Designing a nanobody against a Methanosarcina monooxygenase

The nanobody covers a surface where helices lie beside a strand and the loop leading into it, mixing hydrophobic side chains with charged and polar ones. That surface belongs to the target, an antibiotic biosynthesis monooxygenase from Methanosarcina. Every structure and binding effect described here is computed rather than measured.

Target sequence: MAIRVVAKNQVKPEKVQEFMNLCKSLIEETLKEEGCIDYGVYQELENPEILTMLEEWKDEGSLDQHIRSDHFKEIFPLLSECLDKETEINIYRKKL

Starting nanobody: EVQLVESGGGVVQPGRSLRLSCAASGFKISFAMMHWVRQAPGKGLEWIGYIDLVEKKKYNPSLKSLVTISRDDSTNTLYLQMNSLRAEDTAIYYCAKLFYGGADLGKNRPGDYWGKGTLVTVSS

Folding the sequences together gives this model.
């Protein structure tokens, strides 16, 4: 069952470029993962400091492998340091 | 269905340590930011801390030296280690899966899940 992830980040205004640079590296490595269907960062139209990861994975096992990957373990903490508050992460099972 | 069940509470003497457990089902705790929260008699909710997806921990500064949060992904279980317990640590202790950080504590939002709590009484 495909898994959709929405990870909303409220980025410190002065850190937006640093956050985007880190995301670029994370996206490059993540797209190489076999179970990754889609992985990108999106800017909220009305709130440019809100940057959301929109992800799709083949299954829960693929997402688990991603969370344990070297690139996620290295980059996720650095992304977290750019934020005003903790990332809001919602994970959905595709039903239709 | 998401379910959180706390255990390990009880009566304990001041100065002792206690470890609370929270058994999670319906989701993998490694996919969520997991929180501990407590409520002392007649008081509001007090955020204790969280553990994130890569096991990074953040604590309420007033409790930081007294508590440690950990998890065991193979048993899908969250833990709270409490040391040097005092009478003021008497409370109902909850584990929670929250969409938002501790700043929104006390909101009953769709997608927030709370256990029923476990009572810890620190008494001579």
């Amino acid at each position: 069952m495909a898994i959709r992830v929405v990870a909303k980040n409220q980025v410190k205004p002065e850190k937006v470029q640093e956050f985007m640079n880190l995301c670029k590296s994370l996206i490059e490595e993540t797209l190489k993962e076999e179970g990754c269907i889609d992985y990108g960062v999106y800017q909220e139209l009305e709130n440019p400091e809100i940057l959301t990861m929109l992800e799709e994975w083949k299954d829960e096992g693929s997402l688990d492998q991603h969370i344990r990957s070297d690139h996620f373990k290295e980059i996720f903490p650095l992304l977290s340091e750019c934020l005003d508050k903790e990332t809001e992460i919602n994970i959905y099972r595709k039903k239709l | 269905e998401v379910q959180l069940v706390e255990s390990g509470g009880g009566v304990v003497q001041p100065g002792r340590s206690l470890r609370l457990s929270c058994a999670a089902s319906g989701f993998k705790i490694s996919f969520a930011m997991m929180h501990w929260v407590r409520q002392a008699p007649g008081k509001g909710l007090e955020w204790i801390g969280y553990i994130d997806l890569v096991e990074k921990k953040k604590y309420n500064p007033s409790l930081k030296s007294l508590v440690t949060i950990s998890r065991d992904d193979s048993t899908n279980t969250l833990y709270l280690q409490m040391n040097s317990l005092r009478a003021e640590d008497t409370a109902i202790y909850y584990c929670a899966k929250l969409f938002y950080g501790g700043a929104d504590l006390g909101k009953n939002r769709p997608g927030d899940y709370w256990g029923k709590g476990t009572l810890v009484t620190v008494s001579s």

Numbering runs sequentially along each chain, not by an antibody scheme. Each candidate mutates the parent sequence, meaning the best nanobody so far, and is compared with it.

What happens with K to R at position 28 and G to K at position 101? Predicted affinity is lower. In the parent sequence, K28 in CDR1 only grazes the target's E60 and D64, and G101 in CDR3 grazes its E86. Positive charges might seem suited to these acidic neighbours, but the candidate has no reliable pose to explain the loss.

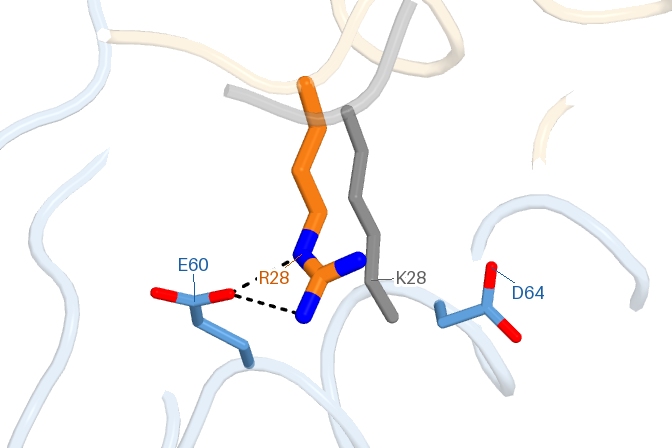
K to R at position 28 near target E60 and D64, with the old side chain gray, the new one orange and target residues blue. Only one of the repeated predictions is pictured each time, with dashes for its possible hydrogen bonds; only those that persist from model to model count as bonds in the text.

How does F to K at position 31 fare? It underperforms in silico. The CDR1 ring rests against the target's L63, I67 and I91, as well as its E60 and D64. The lysine candidate cannot be placed with confidence, which suggests that hydrophobic packing matters more here than complementing the acids.

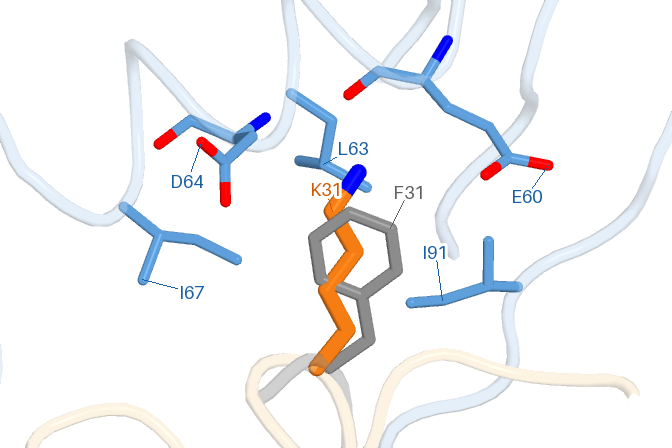
F to K at position 31, laid onto the parent's pose, with target E60, L63, D64, I67 and I91.

What about F to Y at position 99 with G to Y at position 101? Predicted affinity is about the same, so the parent sequence stays. In CDR3, F99 packs against the target's N90, whereas Y99 hydrogen-bonds to it and leans on target E88. The new Y101 meets target E86, but the nanobody's Y100 loses its packing against E88. The gains and losses may cancel.

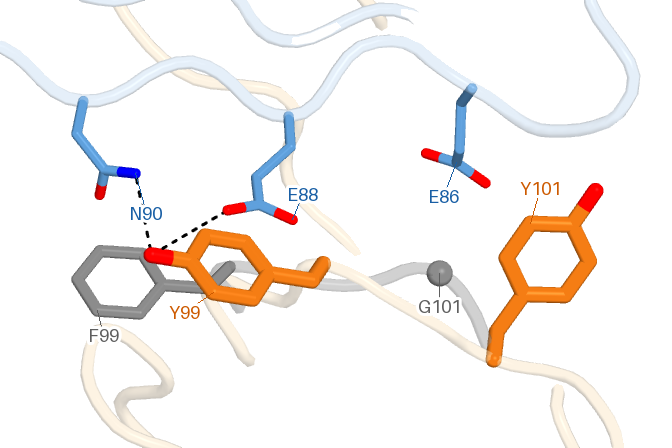
F to Y at position 99 and G to Y at position 101, with target E86, E88 and N90.

What does L to Y at position 53 do? The candidate underperforms in silico. L53 in CDR2 bridges the target's helical I67 and strand residue I89. No dependable pose emerges with tyrosine, whose larger, polar-tipped ring may fit poorly between these aliphatic side chains.

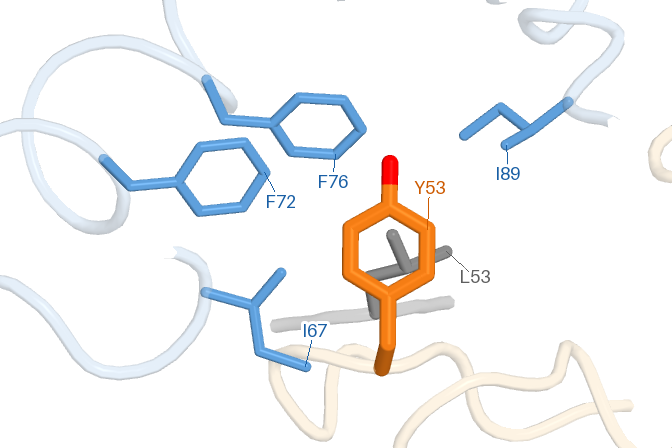
L to Y at position 53, with target I67, F72, F76 and I89.

How do Y to F at position 50 and D to L at position 52 work together? They lower predicted affinity. In CDR2, Y50 lies against the target's E86 and hydrogen-bonds to it, while D52 brushes target F76. Phenylalanine lacks the hydroxyl for that bond, a plausible cost, but the new pose is uncertain and either mutation could be responsible.

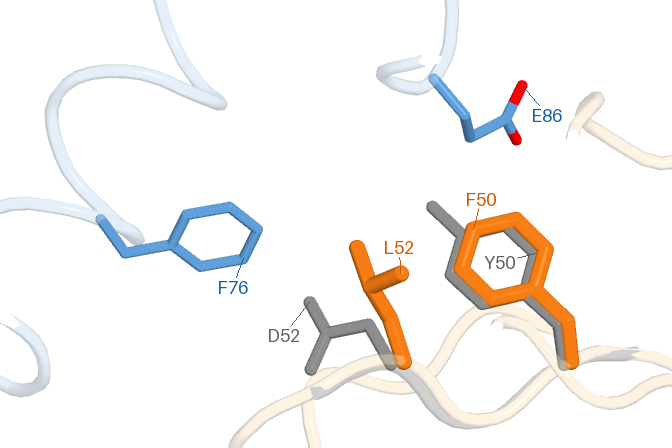
Y to F at position 50 and D to L at position 52, laid onto the parent's pose, with target F76 and E86.

What follows from F to L at position 31 and Y to N at position 100? This pair underperforms in silico. Leucine offers less surface to the target's patch around L63, I67 and I91, and asparagine removes the CDR3 ring that rests on target E88. Reduced packing is a reasonable guess, though the new contacts are unresolved.

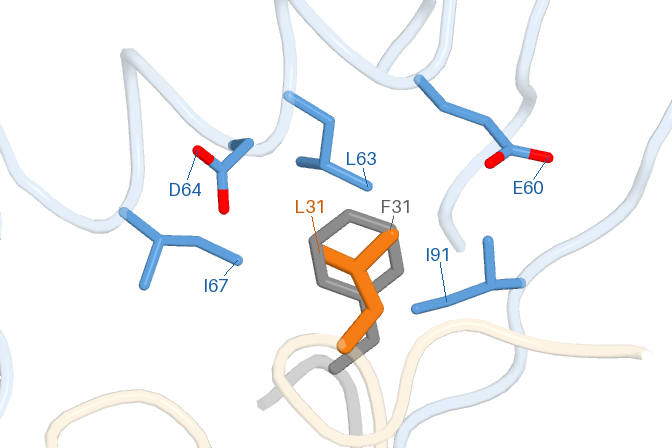
F to L at position 31, with target E60, L63, D64, I67 and I91.

And S to L at position 30 with G to L at position 101? Predicted affinity comes out lower. S30 in CDR1 skims the target's D64, I67 and R68, and G101 skims its E86. Leucines may be poorly suited to these largely charged surroundings, but there is no trustworthy pose to confirm it.

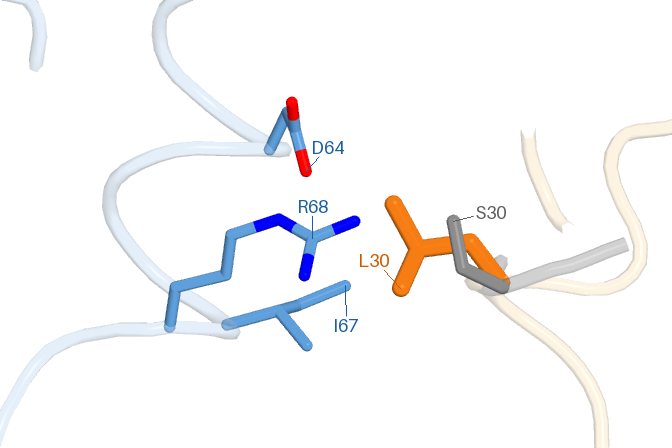
S to L at position 30, with target D64, I67 and R68.

Where does L to M at position 53 lead? It leads to lower predicted affinity. Leucine's packing against the target's I67 and I89 gives way to an uncertain arrangement. Since methionine is also hydrophobic, but longer and more flexible, the site probably selects for shape as well.

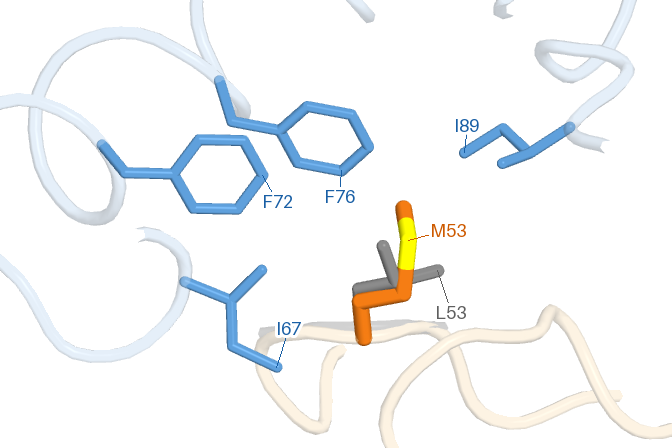
L to M at position 53, with target I67, F72, F76 and I89.

What is the effect of F to I at position 31 and L to F at position 53? The combination underperforms in silico. Both original residues press against the target's I67, and the candidate in effect moves the aromatic ring from one to the other. It finds no convincing pose, hinting that the placement of hydrophobic bulk matters.

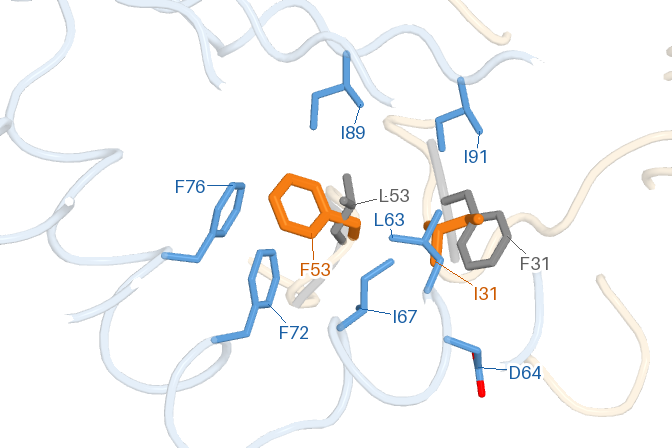
F to I at position 31 and L to F at position 53, laid onto the parent's pose, with target L63, D64, I67, F72, F76, I89 and I91.

How about D to Y at position 52 with K to P at position 58? Here predicted affinity is lower. These CDR2 residues lightly touch the target's F76 and E86, respectively, and their replacements cannot be located reliably. Tyrosine might crowd the interface, or proline might distort the backbone.

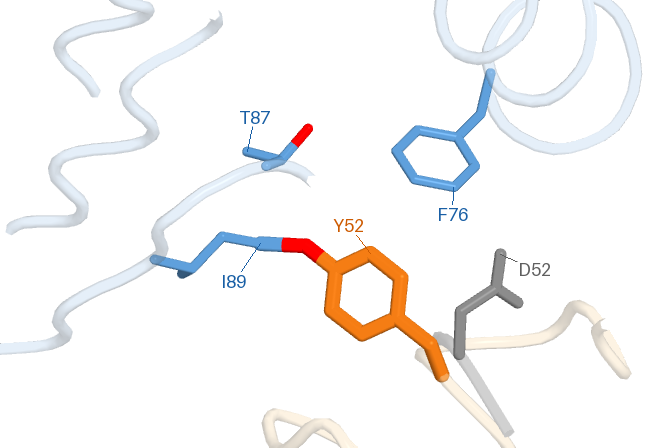
D to Y at position 52, with target F76, T87 and I89.

What comes of V to Y at position 54? Tyrosine underperforms valine in silico. This compact CDR2 residue nestles against F72, K73 and F76 on a target helix. A large ring may not fit in the same space, although the candidate's pose is too uncertain to show a clash.

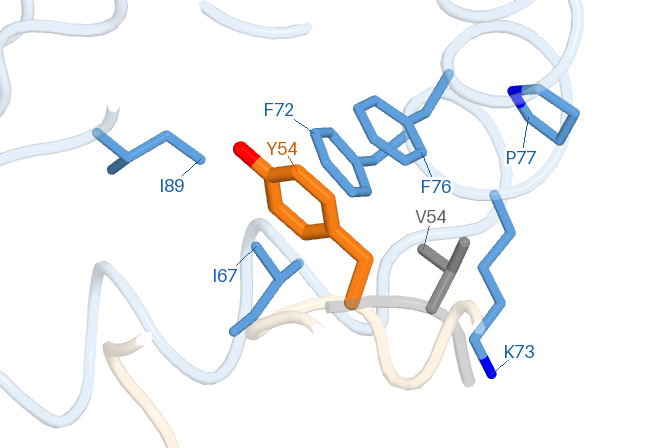
V to Y at position 54, with target I67, F72, K73, F76, P77 and I89.

What changes with D to E at position 52? Predicted affinity drops. Aspartate makes only glancing contact with the target's F76, and glutamate yields no settled pose. The charge is unchanged, so the extra length may be the problem, but the contacts do not explain it.

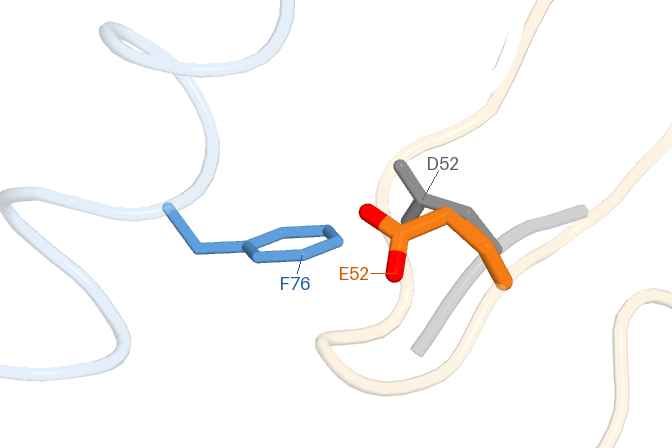
D to E at position 52, with target F76.

How does D to Y at position 52 fare alongside F to I at position 99? The candidate underperforms in silico. It adds bulk near the target's F76 and removes the ring lying against target N90. With no secure pose, and neither mutation tested alone, their effects cannot be separated.

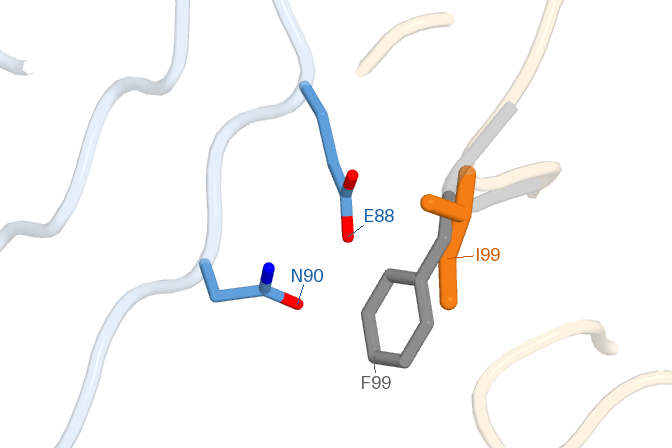
F to I at position 99, with target E88 and N90.

What about Y to R at position 50 and L to I at position 53? Predicted affinity is lower for this pair. Arginine could in principle pair with the target's E86, but it displaces a tyrosine already bonded there. Isoleucine shifts the branch point of the side chain facing target I67 and I89. Either could disturb the fit, and the resulting pose is unclear.

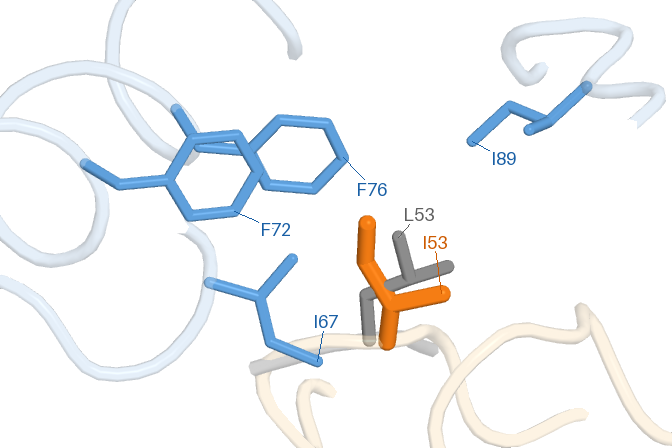
L to I at position 53, with target I67, F72, F76 and I89.

What does P to A at position 110 do? It outperforms the parent sequence in silico and is carried forward. Neither residue at this CDR3 position keeps steady contact with the target. Elsewhere, the nanobody's D52 settles against target F76 and its G102 backbone hydrogen-bonds to target E86, while its Y50 loses the bond to that glutamate. Removing proline's constraint may let the loop rearrange.

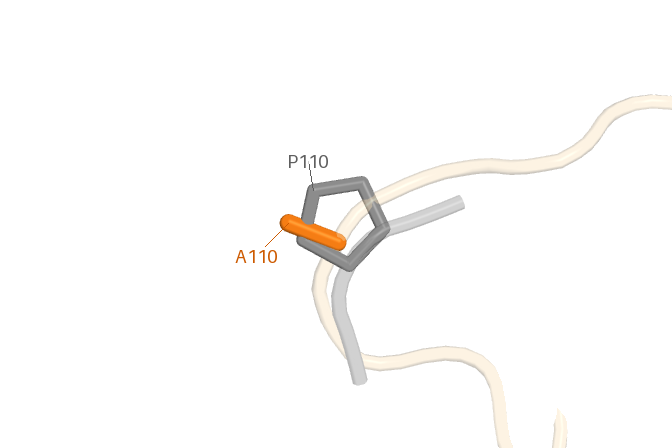
P to A at position 110, with no target residue close enough to draw.

What happens with F to E at position 31 and Y to H at position 50? Predicted affinity is far lower. Glutamate replaces the ring on the target's L63, I67 and I91, and brings negative charge toward its E60 and D64. Histidine offers a smaller ring to target E86. Lost packing and repulsion are plausible causes, though no pose is dependable.

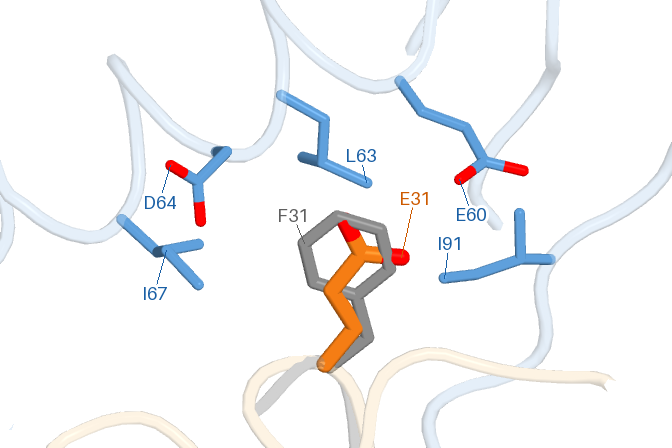
F to E at position 31, laid onto the parent's pose, with target E60, L63, D64, I67 and I91.

How do M to F at position 33 and F to N at position 99 fare? Predicted affinity is far higher, and both join the parent sequence. F33 in CDR1 rests against the target's E86, as methionine does. N99 trades the old ring's packing against target N90 for contact with E88 and a hydrogen bond to the backbone of I89, chemistry that suits a small amide beside a strand.

Target E86 also gains a hydrogen bond from the nanobody's Y50 and a salt bridge from its K58, and switches backbone partner from G102 to G101. The nanobody's F31 loses contact with target E60. The richer polar network may explain the gain, but neither mutation can take sole credit.

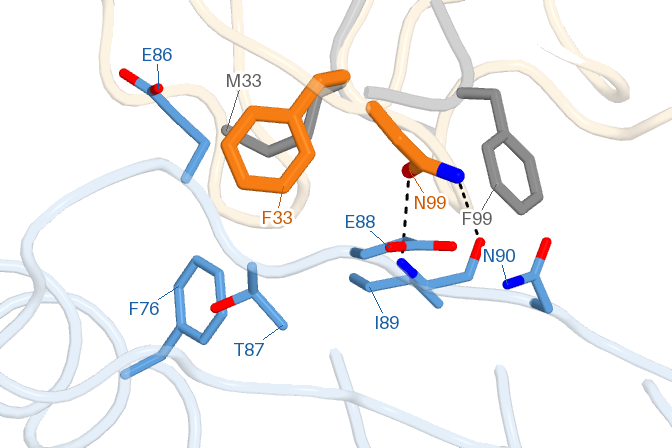
M to F at position 33 and F to N at position 99, with the old binder laid onto the new pose, beside target F76, E86, T87, E88, I89 and N90.

What follows from K to I at position 56 and Y to G at position 100? The candidate outperforms in silico and becomes the parent sequence. I56 in CDR2 keeps lysine's contact with the target's P77, a natural partner for a nonpolar side chain. Y100 by now only grazes target E86, and glycine skims the target from K85 to E88.

The nanobody's V54 now reaches target P77, and its N99 adds packing against target I89 and a hydrogen bond to N90. Its K58 and G101 lose their bonds to target E86. The pair may allow closer seating that outweighs those losses.

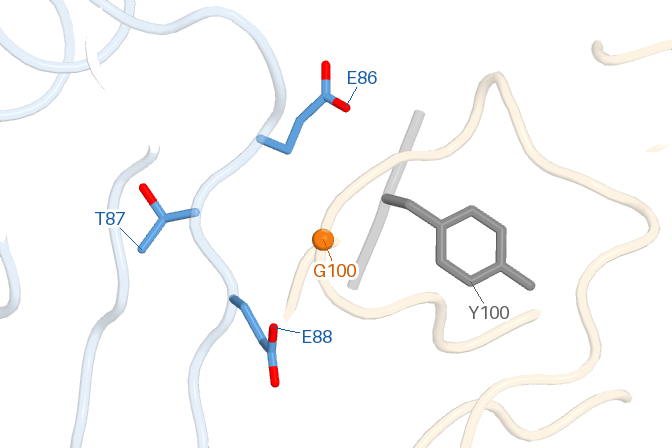
Y to G at position 100, with target E86, T87 and E88.

What is the effect of F to R at position 33 and N to K at position 99? This candidate underperforms by a wide margin in silico. In the parent sequence, F33 spans the target's F76, E86 and T87. Arginine keeps E86 and bonds to the T87 backbone but gives up F76. K99 retains target E88 and N90 but loses both the packing and the backbone bond with I89. The nanobody's D52 also leaves target F76, and its L53 leaves F72 and F76, suggesting that the long, charged replacements unseat the hydrophobic patch.

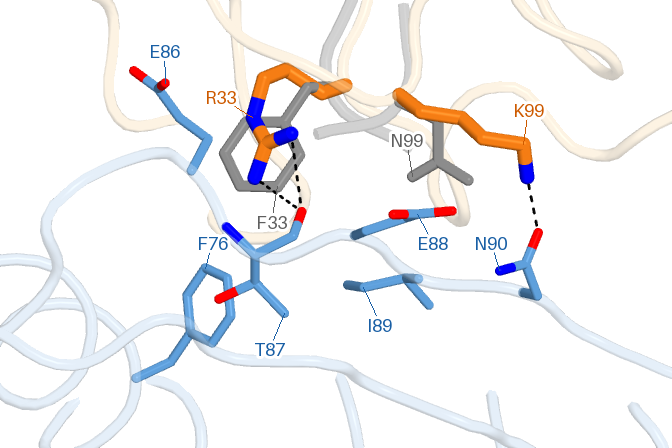
F to R at position 33 and N to K at position 99, with target F76, E86, T87, E88, I89 and N90.

The best design overall carries M to F at position 33, K to I at position 56, F to N at position 99, Y to G at position 100 and P to A at position 110. Its predicted affinity is far higher than the starting nanobody's, and its interface is modelled with confidence.

Final nanobody: EVQLVESGGGVVQPGRSLRLSCAASGFKISFAFMHWVRQAPGKGLEWIGYIDLVEIKKYNPSLKSLVTISRDDSTNTLYLQMNSLRAEDTAIYYCAKLNGGGADLGKNRAGDYWGKGTLVTVSS

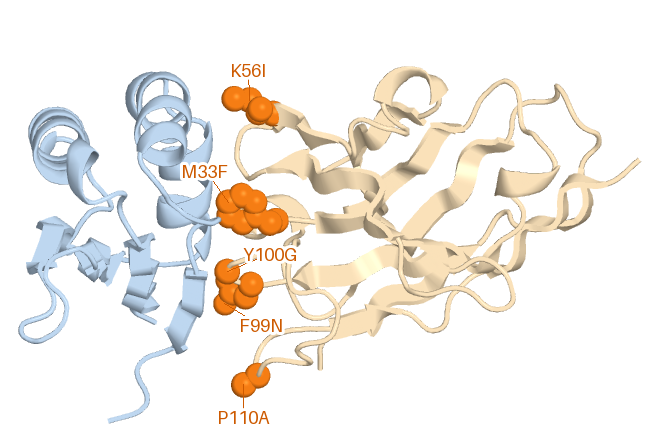
The final complex, with the target pale blue, the nanobody pale orange and side chains that differ from the start as orange spheres.

What does this target want from a binder? On the helices, the predictions favor closely fitted hydrophobic side chains: phenylalanine at position 31 against target L63, I67 and I91, leucine at 53 among target I67, F72, F76 and I89, and a compact valine at 54 beside target F72 and F76. A short aspartate is preferred at 52. Along the strand and loop, they favor hydrogen bonding, from tyrosine at 50 to target E86 and from asparagine at 99 to target N90 and the I89 backbone. That asparagine is supported together with phenylalanine at 33, as isoleucine at 56 is with glycine at 100, while alanine at 110 helps on its own, apparently indirectly.

The predictions argue against charge at position 31, reshaping 53, enlarging 52 or 54, and placing long basic side chains at 33 and 99 together. Despite the target's acidic residues, no candidate that adds positive charge has higher predicted affinity.